The starting design was an antibody Fv that sat against helices and adjoining loops of a GGDEF domain-containing protein from Streptomyces.

Target sequence: MGDSHTHGLAVLFFALRDFKAINTRFGHDAGDGVLVEVARRLGEAVRDGDTVARYGGDEFVVLADGLDAAGAHTAAVWMQDRIHLPIPLGDQTVRMHAGVGIAWAQCGTAPADILRAARGFSS

Starting design: VH: QVQLQQSAAELARPGASVKMSCKASGYTFTDDVMHWIKQRPGQGLEWIGYIIVSDGNTEYNQKFRDKTTLTADKSSSTAYMQLSSLTSEDSAVYYCARFILTTVLIAYWGQGTLVTVSA VL: QAVVTQESALTTSPGETVTLTCRSSTGKRRYGGLYNWVQEKPDHLFTGLIGGTSRRLPGVPARFSGSLIGDKAALTITGAQTEDEAIYFCALLHFSTQVFGGGTKLTVL

Structure prediction before any mutation:
């Protein structure tokens, strides 16, 4: 990932902060609604050819090919802002904050190792 | 405190090349991206391109791709821009500017290098 | 490609709230656009103010704020001061590339 001639698949790892509190305060149906809305927003945010996947309970992964560090950070900020927009829950709204970690996959790198690296950099 | 100190004004003839420098201090040079911007009188600002200092990757505005070469020297914390095949249209002030990845902002600008192309 | 349009000039008075706007010709995009705001003071003194549309650079006075109003980016100066007289450039950041607007000359009388 330090070679000037290598910029493989960018892995953007998003983790929602305080998601457990949503389930506790509003119930699991509301929490599921938040997860569906976040997934929808990320799906709208990506380019053709990018991939959005839910990795765990409140974690999402975006796979984006061909981004350098500048492009990846721009994408991360833009997607964080999309996630942070108010999410309706009945008569109320909530705002979710997502931490993001960024890593690059090179040819031959195992997907699990890439995700571990991206999770380790999330803030 | 962040400083970007640019090289002195250049006077050049049409067809020549010039290479200007931008010395960075007050931050870790390899953490961020160096952008270059052109300003002609009455023309506003034109984005030229950038170099990611850590790995040397560059991206150019298509208008400037055949005109410019961006490089960086990590050991001296200095970024360079070379302009080739100069014409009068290249007479302008050229700025280097630090792009902060986490805020996605061209935040800190050098003082500019004036390039004058005259016959 | 994209054309970024700003008011050419605006006049305000000390203490007033003024809003500068920035519009992209490309409209809606899958990634959308992030807007940056940069101030130019006399003798080519450039300072970044707002990145990522709404993120104020540390050290920039709190009277400066960035937001979106519909499809436009906005720079709002709440309680303008005479030292805010300057040219303000908006830039549309679309991943790796930037397009600057023509700049707004703000006069504070």

Binder residues carry the prefix H: (heavy chain) or L: (light chain), target residues carry none, and numbering is sequential along each chain. All structures and effects described here were predicted by a structural model and, however plausible, were not verified by experiment.

H:Tyr50 and H:Asn57 hydrogen-bonded to Asp68, while H:Leu101, H:Val104 and L:Leu34 lay along the helix from Ala69 to Trp78. L:Tyr31 and L:Phe95 rested against Arg47, and salt bridges joined L:Arg30 to Asp48 and L:Arg55 to Asp81.

## Design 1: H:Tyr50 and H:Leu101

With H:tyrosine 50 changed to leucine and H:leucine 101 to isoleucine, predicted binding trailed far behind that of the starting design. The tyrosine's bond to Asp68 and the leucine's packing on Ala69, Ala70 and His73 disappeared as the antibody settled elsewhere, against Tyr55, Gly56 and Val61.

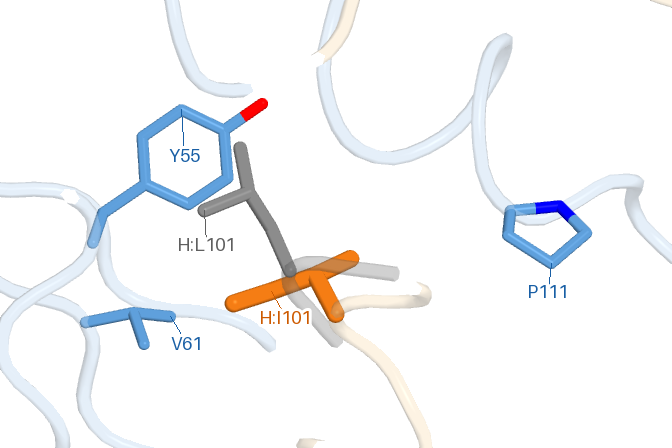
H:leucine 101 to isoleucine near Tyr55 and Val61, with the old binder laid onto the new pose (old side chain gray, new orange, target residues blue). Each close-up shows one of several predicted models, with close polar atoms joined by dashes; only those that persist from model to model count as bonds in the text.

## Design 2: L:Tyr31 and L:Leu93

After L:tyrosine 31 to lysine and L:leucine 93 to threonine, the binder showed a predicted gain in affinity and became the running best. The tyrosine had bonded to the Arg47 backbone; the lysine bonded to the backbone of Glu44 and Val46 and leaned on Ala45, Val46 and Trp78. Its positive tip probably suited carbonyls exposed at a helix end. L:Thr93 only grazed Thr74, where leucine had packed, and the L:Arg30 salt bridge was lost. Neither replacement was tested alone.

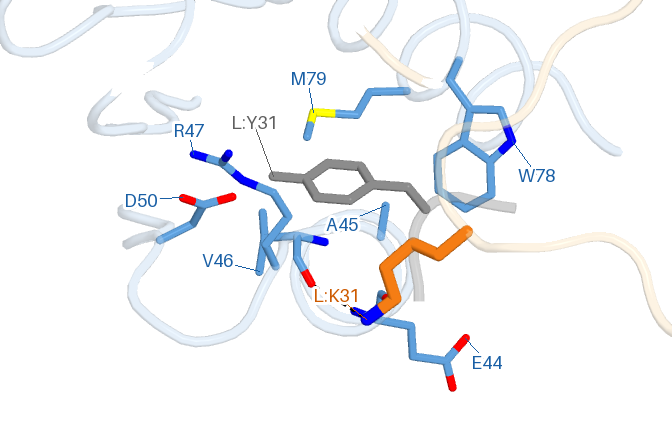
L:tyrosine 31 to lysine, with Glu44, Val46, Arg47 and Trp78.

## Design 3: H:Asn57 and H:Leu105

Introduced into the running best, H:asparagine 57 to serine and H:leucine 105 to valine produced little net change in computed binding and were not kept. The shorter serine gave up hydrogen bonds to His7 and Asp68, suggesting that these were dispensable. Neither side chain at H:105 made lasting contact.

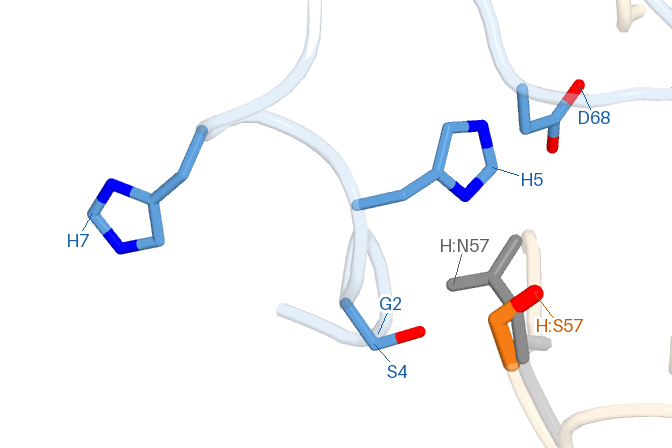
H:asparagine 57 to serine, with His7 and Asp68.

## Design 4: H:Val104 and L:Thr93

With H:valine 104 changed to threonine and L:threonine 93 to serine, modelled binding trailed that of the running best. H:Thr104 still lay on Thr74 and Val77, though its hydroxyl may have suited that largely nonpolar spot poorly. L:93 remained at the fringe of Thr74. Elsewhere, L:Lys31 lost its packing on Trp78, and L:Ser96 its hydrogen bond to Asp68.

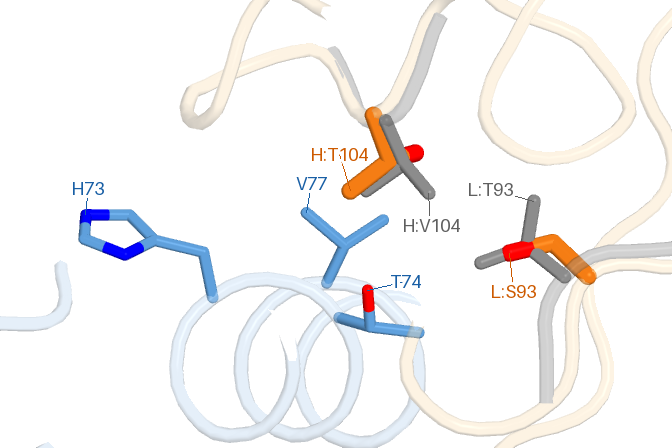
H:valine 104 to threonine and L:threonine 93 to serine, with Thr74 and Val77.

## Design 5: H:Asn57 and L:Ser96

After H:asparagine 57 to aspartate and L:serine 96 to alanine, expected affinity fell far below the running best, and no reliable pose emerged. Both original residues had hydrogen-bonded to Asp68. Since serine had been tolerated at H:57, the likelier problems were a negative charge facing Asp68, the missing L:96 hydroxyl, or both.

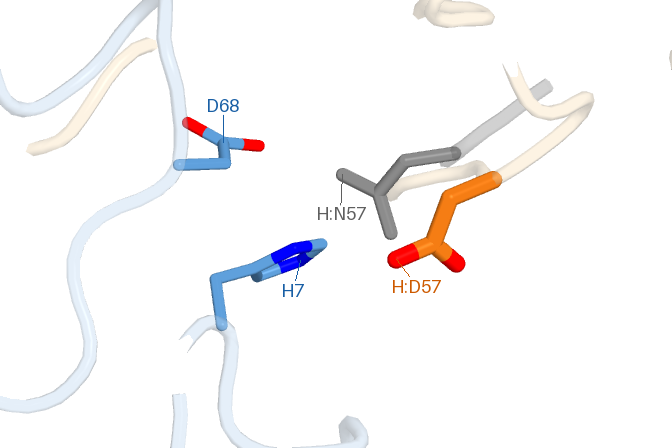
H:asparagine 57 to aspartate near His7 and Asp68, with the variant laid onto the earlier pose.

## Design 6: L:Lys31 and L:Phe95

Introduced into the running best, L:lysine 31 to arginine and L:phenylalanine 95 to glycine produced a large predicted loss in binding and left the pose uncertain. Glycine removed a ring that had touched Arg47, Leu67 and Ala75, and may have loosened a loop whose backbone bonded to Thr74. Arginine's broader tip might also have fitted the lysine's site badly.

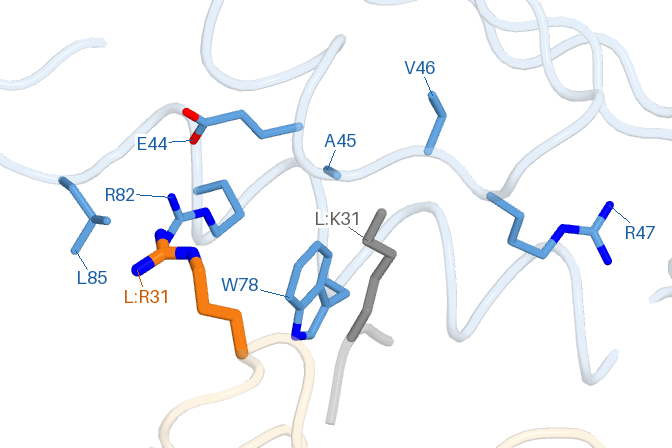
L:lysine 31 to arginine near Glu44, Val46 and Trp78, overlaid on the earlier pose.

## Design 7: H:Leu101 and L:Ser96

With H:leucine 101 changed to glutamine and L:serine 96 to threonine, computed binding lagged far behind the running best. The antibody could not be placed with confidence. Possibly a polar amide was unwelcome where leucine had covered Ala70 and His73, or threonine's extra methyl hindered the bond to Asp68.

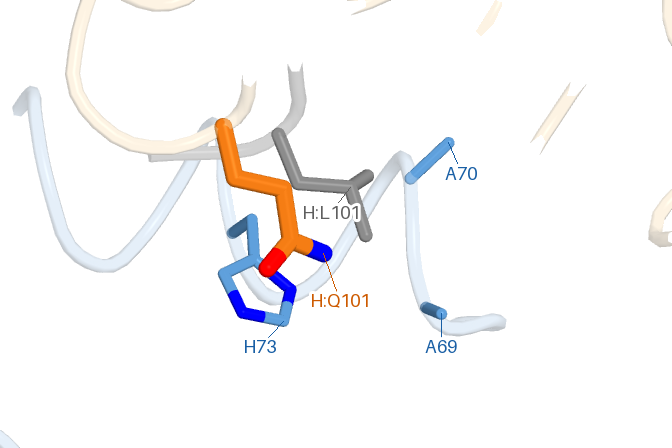
H:leucine 101 to glutamine near Ala69, Ala70 and His73, overlaid on the earlier pose.

## Design 8: H:Tyr50 and L:Gly52

After H:tyrosine 50 to valine and L:glycine 52 to leucine, the binder showed a steep loss in predicted affinity, with no dependable pose. Valine could not supply the tyrosine's hydrogen bond to Asp68, and leucine may have crowded Val77 and Asp81, which the glycine had only brushed.

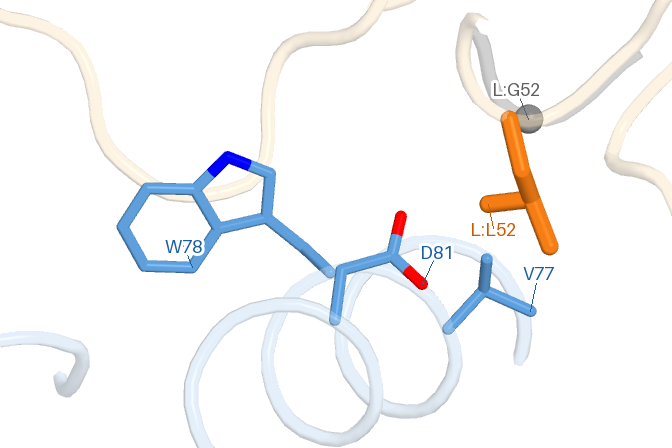
L:glycine 52 to leucine near Val77, Trp78 and Asp81, overlaid on the earlier pose.

## Design 9: H:Leu101 and L:Arg29

Added to the running best, H:leucine 101 to isoleucine and L:arginine 29 to methionine produced a large loss in modelled binding, and the placement was unresolved. L:Arg29 had made no persistent contact, so suspicion fell on isoleucine, whose branch near the backbone may have spoiled the fit against Ala70 and His73.

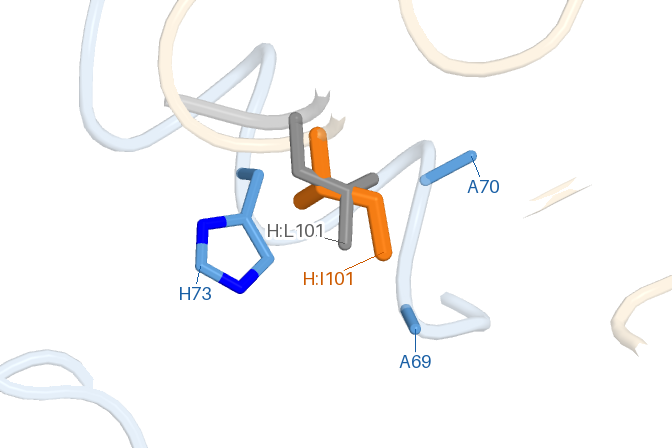
H:leucine 101 to isoleucine, with Ala69, Ala70 and His73.

## Design 10: L:Gly32 and L:Gly33

With L:glycine 32 changed to tyrosine and L:glycine 33 to isoleucine, predicted binding surpassed that of the running best, and both replacements were carried forward. Where glycine had hardly reached the target, L:Tyr32 nestled among Arg47, Ala75, Trp78 and Met79 and bonded to the Ala45 backbone. L:Ile33 only skimmed Trp78, as the glycine had, but could have helped shape the loop. L:Ser96 gained a bond to the Gly71 backbone, while the heavy chain lost some packing on His7, Ala69 and Thr74.

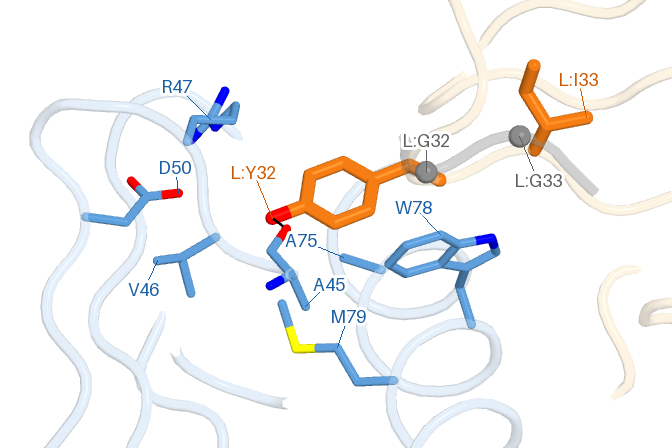
L:glycine 32 to tyrosine and L:glycine 33 to isoleucine, with Ala45, Arg47, Ala75, Trp78 and Met79.

## Design 11: H:Glu59 and L:Arg30

After H:glutamate 59 to asparagine and L:arginine 30 to asparagine, computed affinity was about level with the running best, which stayed unchanged. H:Asn59 removed a negative charge near Asp68 and lightly touched Asp3 and Ser4, while L:Asn30 lost a glancing contact with Trp78. The contacts did not explain why easing the apparent repulsion brought no gain.

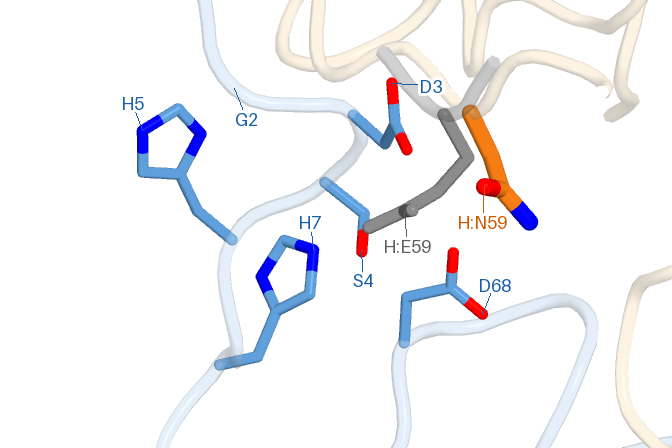
H:glutamate 59 to asparagine, with Asp3, Ser4 and Asp68.

## Design 12: L:Tyr32 and L:Ser96

Introduced into the running best, L:tyrosine 32 to threonine and L:serine 96 to arginine produced a large predicted loss in binding. The antibody moved, setting L:Thr32 on Ala39 and L:Arg96 in a salt bridge with Asp32, close to the like-charged Arg54. Threonine was perhaps too small for the tyrosine's site, or arginine too bulky beside Asp68 and Gly71.

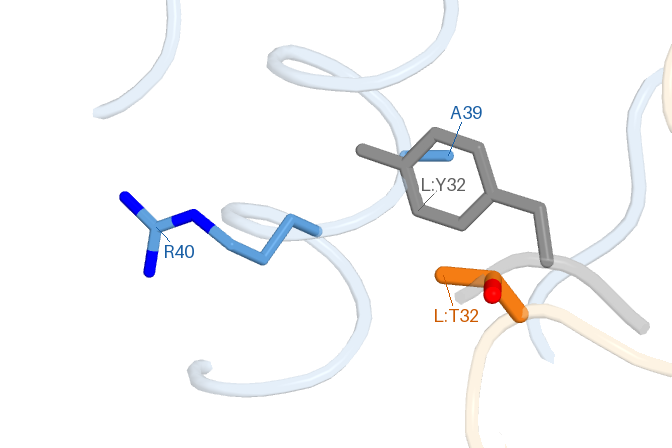
L:tyrosine 32 to threonine near Ala39 and Arg40, with the old binder laid onto the new pose.

## Design 13: L:Tyr32 and L:Phe95

With L:tyrosine 32 changed to isoleucine and L:phenylalanine 95 to leucine, modelled binding resembled that of the running best, and the pair was not adopted. L:Ile32 lost the Ala45 bond but still covered Arg47, Ala75 and Trp78. L:Leu95 kept the backbone bond to Thr74 without the ring's packing. Renewed heavy-chain contact with Ala69 and Thr74 may have compensated.

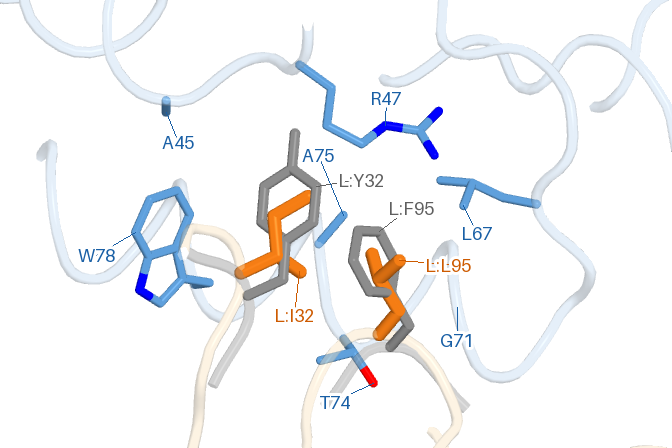
L:tyrosine 32 to isoleucine and L:phenylalanine 95 to leucine, with Arg47, Leu67, Thr74 and Trp78.

## Design 14: L:Tyr32 and L:Ser96 again

After L:tyrosine 32 to phenylalanine and L:serine 96 to valine, the binder showed a predicted loss in affinity relative to the running best. Phenylalanine preserved the packing but not the Ala45 bond, and valine traded bonds to Asp68 and Gly71 for contact with Ala70. Because design 13 had managed without the Ala45 bond, losing the serine seemed the likelier cause.

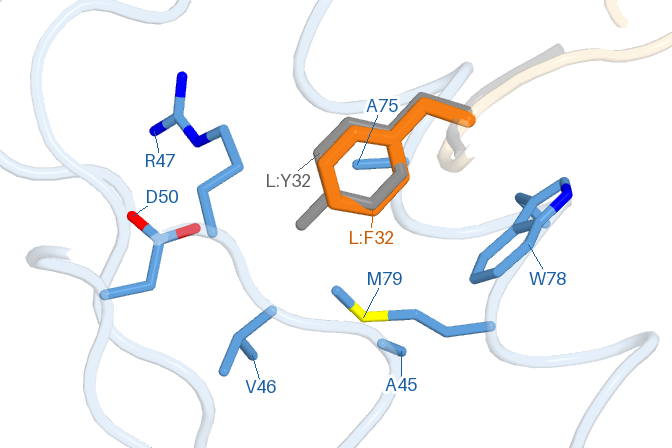
L:tyrosine 32 to phenylalanine, with Ala45, Arg47, Trp78 and Met79.

## What the predictions favored

Design 10 was the best overall, with a moderately confident predicted interface. It differed from the start by L:Lys31, L:Tyr32, L:Ile33 and L:Thr93.

Final design: VH: QVQLQQSAAELARPGASVKMSCKASGYTFTDDVMHWIKQRPGQGLEWIGYIIVSDGNTEYNQKFRDKTTLTADKSSSTAYMQLSSLTSEDSAVYYCARFILTTVLIAYWGQGTLVTVSA VL: QAVVTQESALTTSPGETVTLTCRSSTGKRRKYILYNWVQEKPDHLFTGLIGGTSRRLPGVPARFSGSLIGDKAALTITGAQTEDEAIYFCALTHFSTQVFGGGTKLTVL

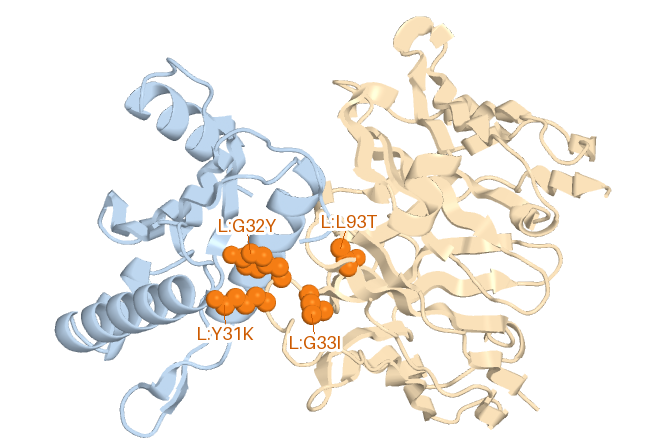
The whole final complex, with the target pale blue, the binder pale orange and side chains that differ from the start as orange spheres.

Replacements came in pairs, so single-position preferences remained inferences. The predictions favored lysine at L:31 for the backbone of Glu44 and Val46, and a sizeable, mostly nonpolar side chain at L:32 against Arg47, Ala75 and Trp78. Around Asp68, they favored neutral hydrogen-bond donors, H:Tyr50 and the small L:Ser96. Along the helix, they favored nonpolar H:Leu101 and H:Val104, alongside the unvaried L:Leu34 and the salt bridge from L:Arg55 to Asp81. Phenylalanine or leucine served at L:95.

Changes to avoid, by these predictions, were aliphatic residues at H:50, a polar or differently branched side chain at H:101, negative charge at H:57, bulk at L:52, glycine at L:95 and the loss of serine at L:96.